# Fitting a minibinder to a plant bHLH protein

Our target was a basic helix-loop-helix (bHLH) domain-containing protein from the rosids, possibly just one domain of it. The site was mostly helical, running from a stretch rich in arginine and lysine along a largely hydrophobic face to a short loop.

Here is the target: MEVSRCKEMSGEKLRRRRRRSVRRKVKKLQRLIPGGRGLQPDRLFLRTADYILHLRLQMGILLYAVTMLKSLTLRQI

And here is the 93-residue binder we began with: MKKDKESYEKAFKKFEEKVKKALKEIDEFKREVVKEAKEIVKGAKEGRLSPVEALKLLAMVLEIEKANLKLGDIAIKALRKVFGDDEEEEEEE

The two are predicted to dock like this:
């Protein structure tokens, strides 16, 4: 219950503050991901999740490449 | 906008679920990175890799770990930016 924190504000002032807060959150997310500029919040969130998962896949490919390089380098003793 | 509060809450919950799943996978991947680093050190101790070869491979593994840590940071920041409290001053100032 967070109703007590909004007692002193008018409904319009509260809505304006929420819109400003959302805009700041969108702006910060757009800085974190390529291709996020100009996206509506719903699409920005989906793009962010997809970007993170895509990079995770790339990390796996890179580690596999290092594993293969190691195997080619190891001497048989 | 025609969407109700329940629709937005479901969308935010789906986003949260996906990013938390990614964080779990990032953490699990860290264990694979550590395992690979240990195998390189073992190869060097056994004389199967020269010190130079082991250092080159370890440098590659360290760059991958550095990238994986940054990815985890991005995922955590995404959750905080969407669900965290706003710390900035109010407009009326």
């Amino acid at each position: 219950m967070e109703v007590s924190r909004c007692k002193e504000m008018s409904g319009e002032k509260l809505r304006r503050r929420r819109r400003r807060s959302v805009r700041r959150k969108v702006k910060k997310l757009q800085r974190l991901i390529p291709g996020g500029r100009g996206l509506q919040p719903d699409r920005l969130f989906l793009r962010t999740a997809d970007y993170i998962l895509h990079l995770r896949l790339q990390m796996g490919i890179l580690l596999y490449a290092v594993t293969m390089l190691k195997s080619l380098t190891l001497r048989q003793i | 906008m025609k969407k109700d509060k329940e629709s937005y809450e479901k969308a935010f919950k789906k986003f949260e679920e996906k990013v938390k799943k990614a964080l779990k996978e990032i953490d699990e991947f860290k264990r694979e990175v550590v395992k690979e680093a240990k195998e390189i050190v073992k190869g060097a101790k056994e004389g199967r890799l020269s010190p130079v070869e082991a250092l080159k491979l370890l440098a590659m593994v360290l760059e991958i770990e550095k990238a994986n840590l940054k990815l985890g940071d991005i995922a955590i920041k995404a959750l905080r930016k969407v669900f965290g409290d706003d710390e900035e001053e109010e407009e009326e100032e």

Every structure and outcome you'll hear about was predicted by a model, with no experimental test.

The binder laid two long helices along the site and ended in an acidic tail. Each candidate carried one or two replacements in the binder and was compared with the current lead, at first the starting design.

## The long helices and their edges

Here's what V61A with D86A did in the prediction: it lowered affinity sharply. The binder's Val61 had only grazed target Val66, while its Asp86 had formed a salt bridge with target Arg24. Alanine shortened one side chain and removed the other's charge. The model could no longer place the binder reliably, and we couldn't tell which change mattered.

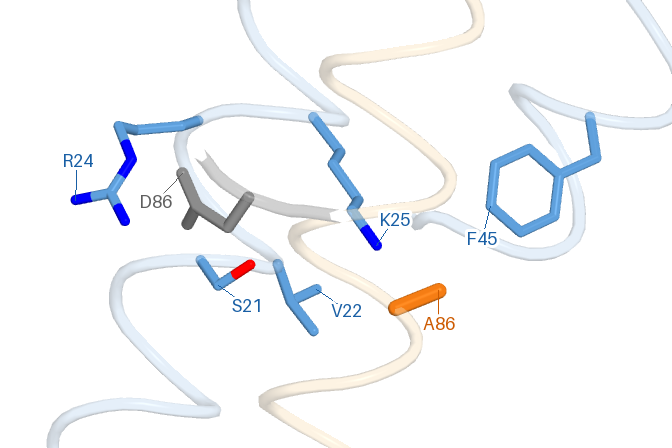
D86A overlaid on the earlier pose near target Arg24 and Lys25, with the old side chain gray, the new one orange and target residues blue. These views use one predicted model apiece and draw its polar contacts as dashes; only those that persist from model to model count as bonds in the text.

The predicted affinity of the F15N and E53Q variant decreased greatly. The binder's Phe15 had rested against target Phe45 and Thr48, and its Glu53 had paired with target Arg75. Asparagine offers no aromatic surface and glutamine no charge, so either loss might explain why no dependable complex emerged.

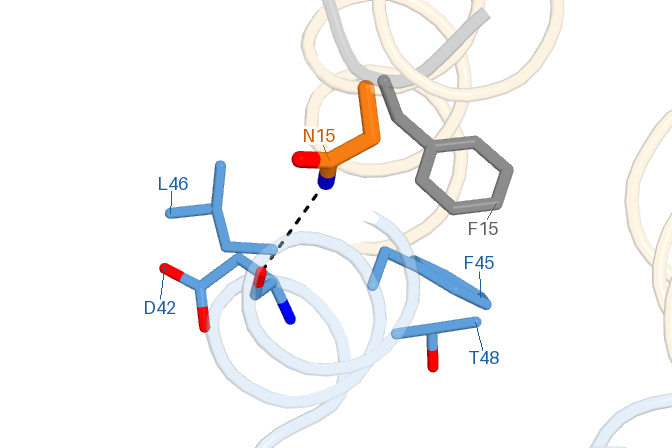
F15N beside target Phe45 and Thr48.

I40T, compared with the current lead, was predicted to reduce affinity severely. The binder's Ile40 had scarcely reached target Lys70, yet with the smaller, more polar threonine the binding mode became uncertain. So faint a contact didn't explain the result.

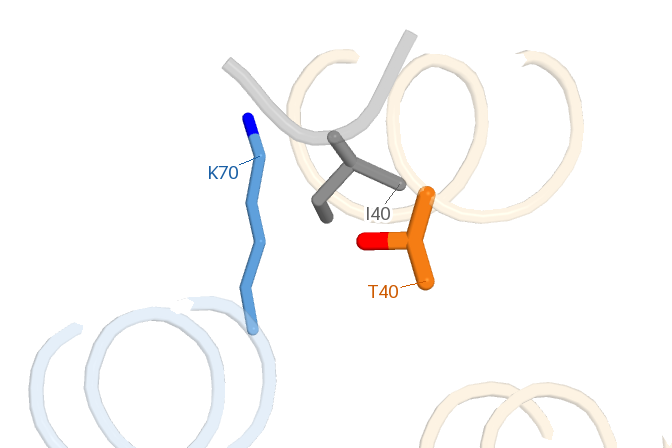
I40T near target Lys70.

E36I with L71M probably impaired binding, according to the model. The binder's Glu36 had lain against target Leu63, hydrogen-bonded to Thr67 and formed a salt bridge with Lys70. Isoleucine can make neither polar interaction. Methionine, meanwhile, put a more flexible chain where the binder's Leu71 had fitted against target Ile52, Leu55 and Arg56. No trustworthy pose came back to separate their effects.

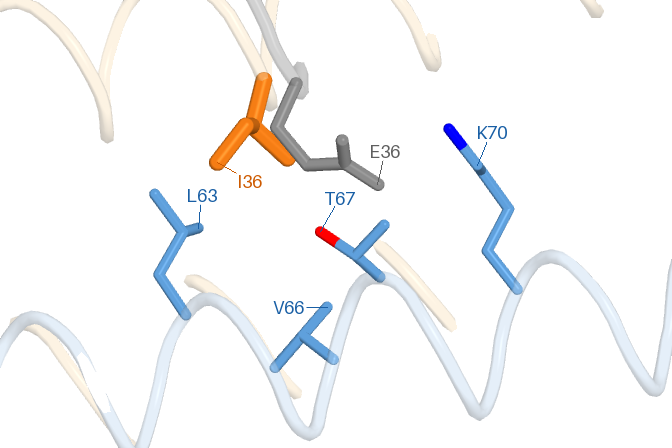
E36I overlaid on the earlier pose, with target Leu63, Thr67 and Lys70.

Here's what I74Y with A78W did to computed affinity: it lowered it a great deal. The binder's Ile74 had brushed target Leu32 and Ile52, and its Ala78 had brushed target Leu29, Leu32 and Thr48. Light contact needn't mean spare room. Two large rings may have crowded this pocket, though the complex was too uncertain to show it.

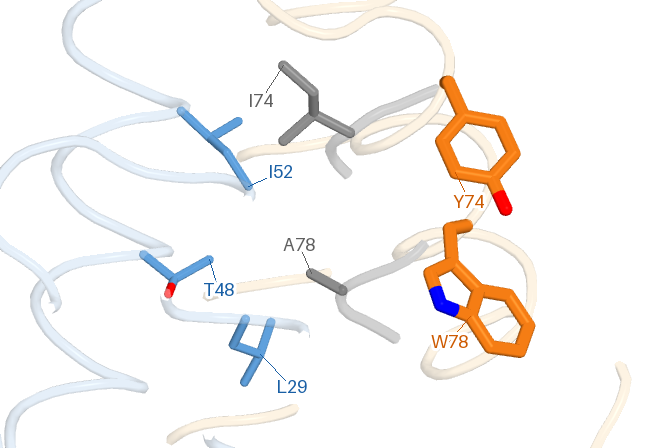
I74Y and A78W overlaid on the earlier pose, with target Leu29, Thr48 and Ile52.

## The acidic tail and the patch around Phe45

The E88N and E90D variant's predicted affinity was roughly maintained. In the binder's tail, position 88 lost a faint contact with target Arg24, and position 90 picked up one with target Lys28. Contacts also appeared elsewhere, including a salt bridge from binder Lys18 to target Asp50, but with no clear benefit we kept the starting design.

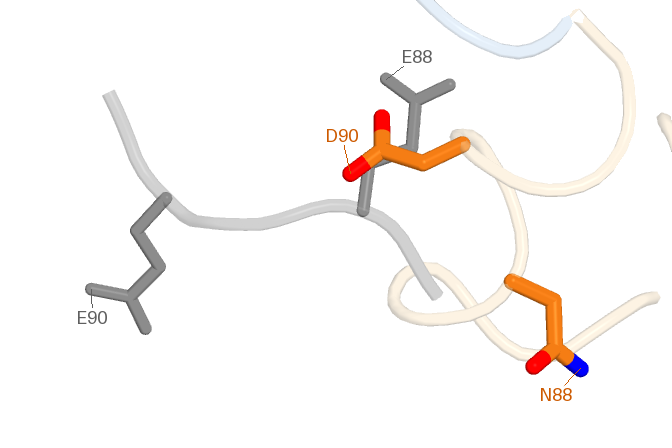
E88N and E90D, with the old binder overlaid on the new pose and no target residue close enough to draw.

D86P, compared with the current lead, was predicted to reduce affinity heavily. Proline removed the binder's salt bridge to target Arg24 and constrained the backbone at the start of the tail. In this background, the model found no convincing placement.

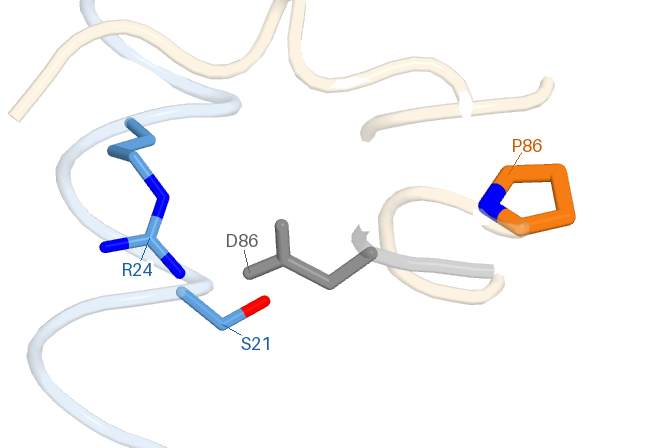
D86P overlaid on the earlier pose, near target Ser21 and Arg24.

F15L with R48N probably impaired binding badly, in the model's estimate. Leucine kept binder position 15 hydrophobic but gave up the ring that had met target Phe45. The binder's Arg48 had lain against target Leu74 and Ile77 and hydrogen-bonded to the backbone of Arg75, and asparagine has much less reach. With the pose unresolved, either could have been responsible.

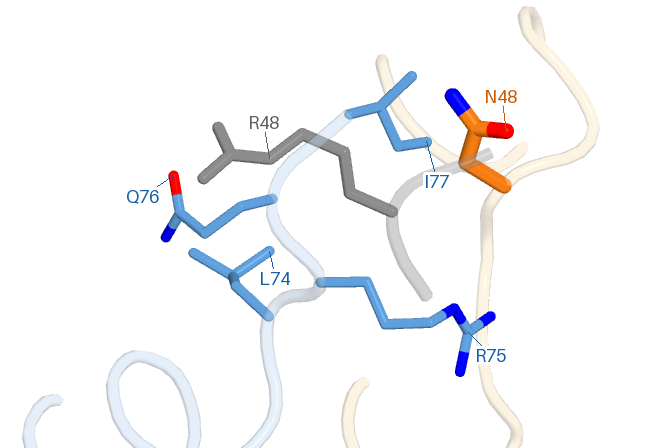
R48N overlaid on the earlier pose, beside target Leu74, Arg75 and Ile77.

Here's what Y8L with D86P did in the prediction: it raised affinity. The binder's Tyr8 had made no consistent contact, whereas Leu8 just reached target Pro41. Pro86 only skimmed target Arg24, so the salt bridge there was dispensable in this combination. Notice that Y8L was the only difference from the previous proline candidate. Perhaps leucine fitted this end of the site more easily, although its light contact hardly accounted for the turnaround. We carried both replacements into the new lead.

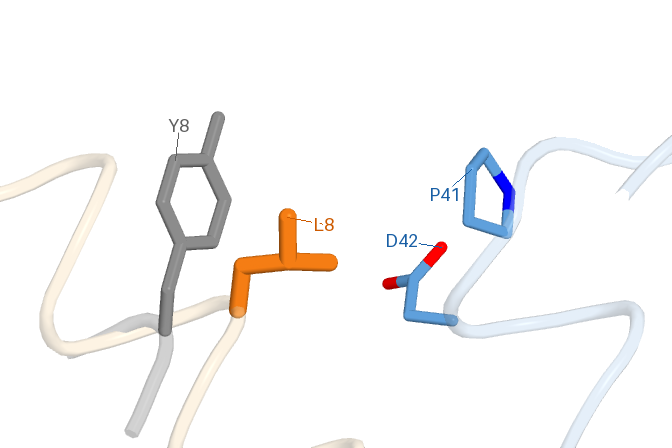
Y8L near target Pro41 and Asp42.

## Along the first helix and its loop

The computed affinity of the E36P and L57H variant decreased steeply. Proline removed the binder's bonds from Glu36 to target Thr67 and Lys70, and it tends to disrupt a helix when placed in the middle. Histidine put a polar ring where binder Leu57 had met target Leu69 and Lys70. Both were plausible reasons for the lack of a reliable complex.

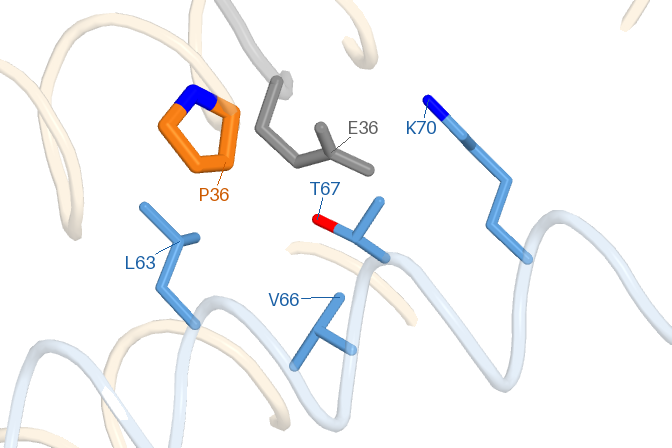
E36P overlaid on the earlier pose, with target Leu63, Thr67 and Lys70.

E25Q with F29M, compared with the current lead, was predicted to reduce affinity drastically. The binder's Glu25 had only lightly met target Arg56, but its Phe29 had covered target Arg56, Met59, Gly60 and Leu63. A glycine leaves a shallow hollow on a helix, which a flat ring may fill better than methionine. That remained an inference, since a charge was removed too and the pose was uncertain.

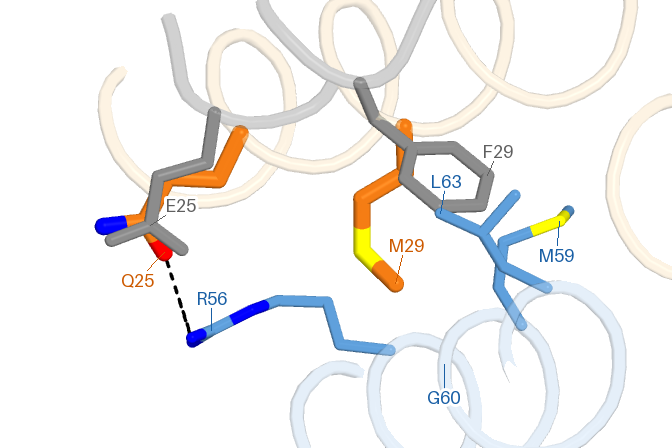
E25Q and F29M with target Arg56, Met59, Gly60 and Leu63.

L8M with R48M probably impaired binding severely, going by the model. The binder's Leu8 had been just touching target Pro41, and its Arg48 had been bonded to the backbone of target Arg75. Methionine keeps much of arginine's length but lacks its hydrogen-bonding tip. Again no dependable complex emerged, though Arg48 had never been changed alone.

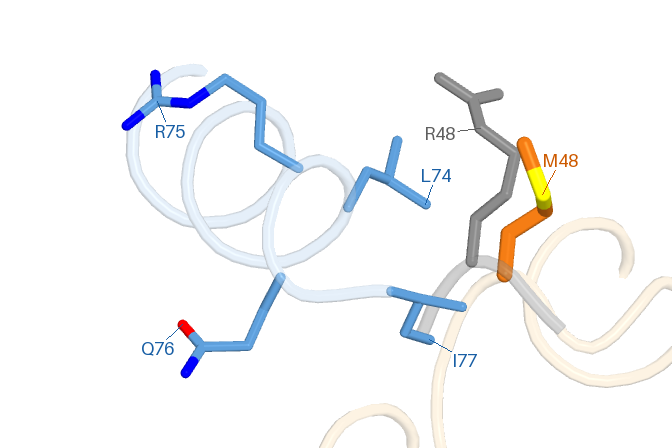
R48M beside target Leu74, Arg75 and Ile77.

Here's what A11G did to predicted affinity: it lowered it. The binder's Ala11 had sat against target Phe45, which glycine hardly reached. Losing that methyl group probably cost some packing, and glycine also makes a helix less stable.

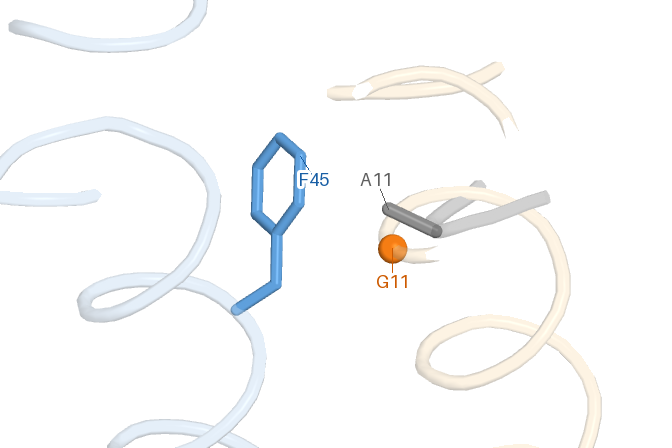
A11G next to target Phe45.

## Around Lys25 and Ile52

The K81I variant's predicted affinity increased. The binder's Lys81 had lain against target Lys28 and Leu29, and isoleucine kept those contacts and added target Lys25. It likely helped to remove a positive charge from this basic stretch while offering a nonpolar surface to the lysines' carbon chains. Farther away, binder Ser7 gained a hydrogen bond to target Asp42 and binder Leu8 reached target Phe45, while binder Arg48 lost some packing against target Arg75. This became the current lead.

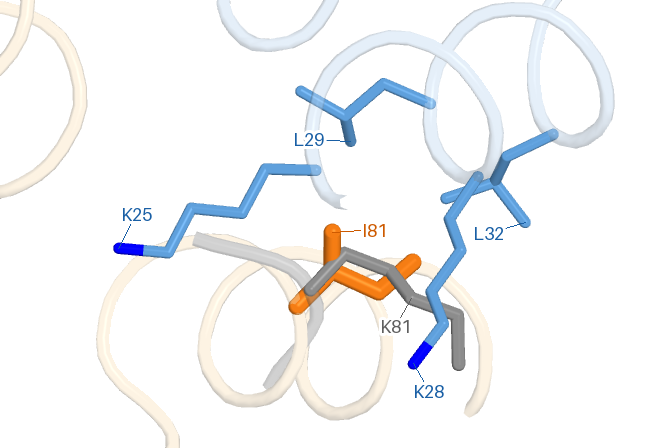
K81I among target Lys25, Lys28, Leu29 and Leu32.

A22T with G84T, compared with the current lead, was predicted to enhance affinity. The binder's Ala22 had met only target Leu53, and the slightly larger threonine also reached Ile52 and Arg56. Binder Thr84 restored a backbone hydrogen bond to target Lys25, which glycine had made at the start but not in the current lead. In the tail, Pro86 settled against target Ser21 and Glu89 paired with target Lys25, although binder Lys18 lost contact with target Leu53. We kept both replacements without knowing how the credit divided.

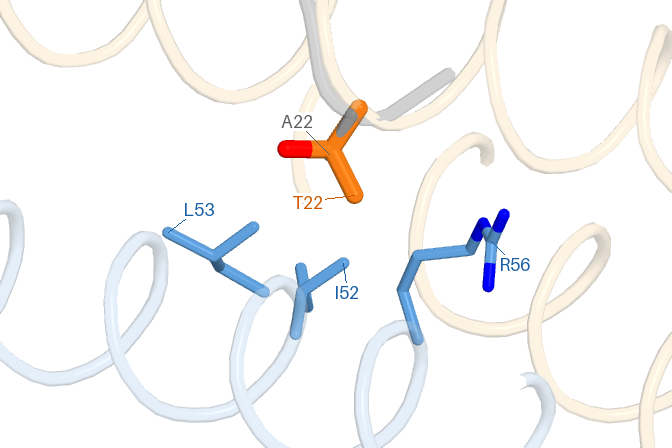
A22T against target Ile52, Leu53 and Arg56.

## Small side chains and light contacts

A11K probably impaired binding greatly, by the model's account. The binder's Ala11 now sat against target Asp42, so you might have expected lysine to form a salt bridge. Instead, the binder had no credible placement. Taken with the glycine result, this suggested a snug spot suited to a methyl group.

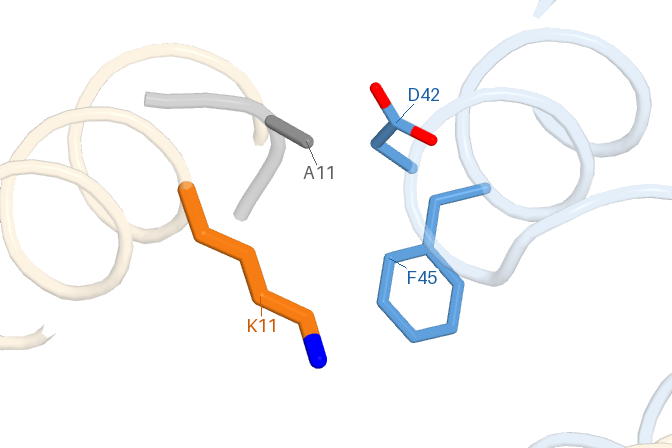
A11K overlaid on the earlier pose, near target Asp42 and Phe45.

Here's what G43L with A78L did in the prediction: it lowered affinity substantially. Binder Leu43 made fuller contact than glycine had, lying against target Lys70 and Leu74. Binder Leu78 still only grazed target Leu29, Leu32 and Thr48, and lost Ile52. The whole binder shifted, gaining contact with target Met59 but losing its hydrogen bond to target Asp42 and its salt bridge to Asp50. The extra bulk may have pushed it out of register.

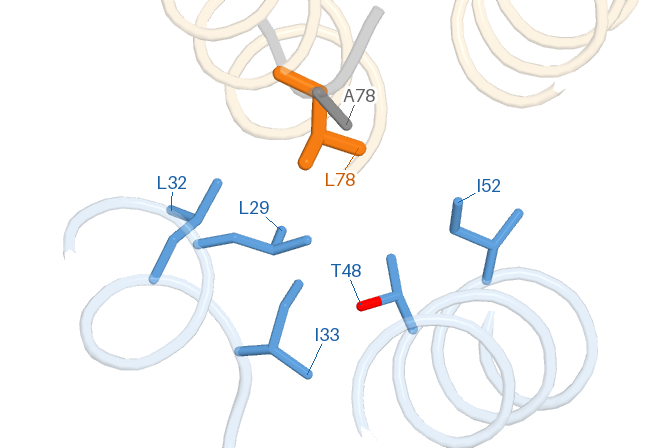
A78L with target Leu29, Leu32, Thr48 and Ile52.

We then came to I40T on the current lead, and this variant's predicted affinity was about maintained. Like isoleucine, threonine just brushed target Lys70, while binder Ala11 gained contact with target Leu46. The same replacement had been very costly in the starting design, so its effect seemed to depend on the background, in a way the local contacts didn't explain. We didn't carry it forward.

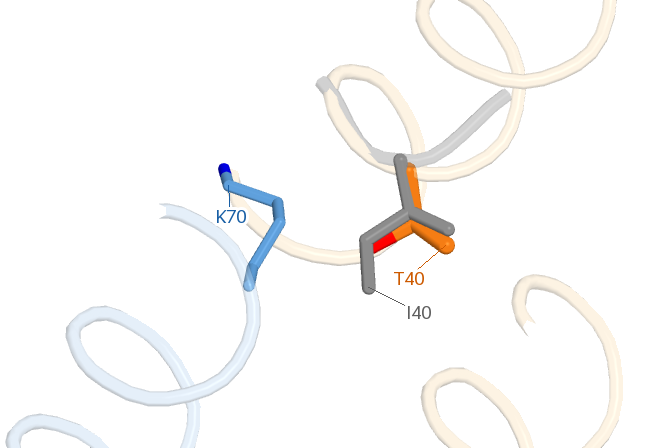
I40T beside target Lys70.

V33I with N68M, compared with the current lead, was predicted to reduce affinity sharply. Binder position 33 still scarcely met target Leu63, while Met68 pressed against target Met59 more fully than asparagine had. But the binder lost packing elsewhere: Val19 against target Ala49, Ala67 against target Met59, and Ala75 against target Ile52. One local gain may have come at the expense of the wider fit.

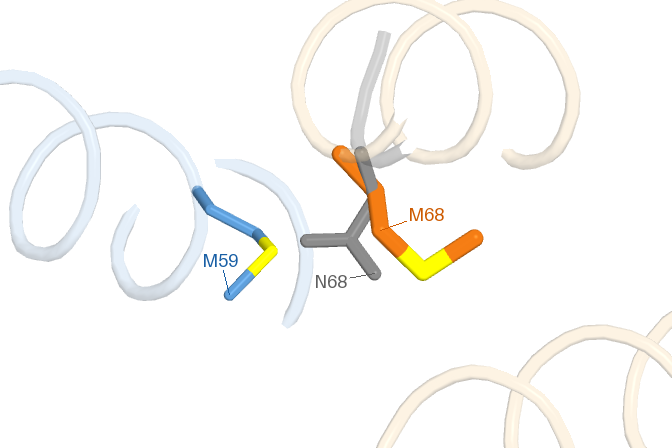
N68M next to target Met59.

## The whole interface

The best design overall carried Y8L, A22T, K81I, G84T and D86P. It was predicted to bind far better than the starting design, with a confidently modelled interface.

Here is its sequence: MKKDKESLEKAFKKFEEKVKKTLKEIDEFKREVVKEAKEIVKGAKEGRLSPVEALKLLAMVLEIEKANLKLGDIAIKALRIVFTDPEEEEEEE

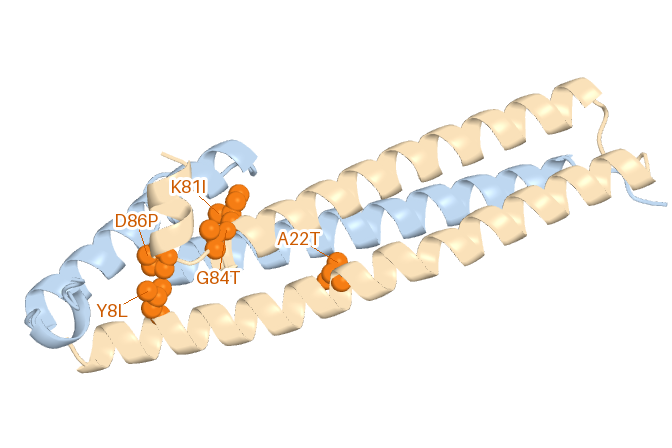
The final complex, with the target pale blue, the binder pale orange and side chains that differ from the start as orange spheres.

So what did this target want? The predictions favored a continuous, closely fitted hydrophobic surface. The binder's Leu8, Phe12 and Phe15 gathered around target Phe45. Its Val19, Thr22 and Leu71 met target Ile52, its Phe29 covered target Gly60, and its Leu57, Met60 and Ile64 followed the target helix from Leu62 to Lys70.

At the edges, the favored design had complementary polar groups: binder Ser7 for target Asp42, Lys18 for Asp50, Glu36 for Thr67 and Lys70, and Arg48 for the Arg75 backbone. Against the target's basic stretch, the predictions preferred isoleucine to lysine at binder position 81, with tail glutamates reaching target Arg17, Arg24, Lys25 and Lys28.

They argued against glycine or lysine in place of binder Ala11. More tentatively, because the evidence came from paired replacements, they discouraged giving up the binder's Phe15, Phe29, Glu36 or Arg48, or adding bulk at positions 43, 68, 74 and 78. And they favored judging each replacement in its own background, by the fit of the whole interface.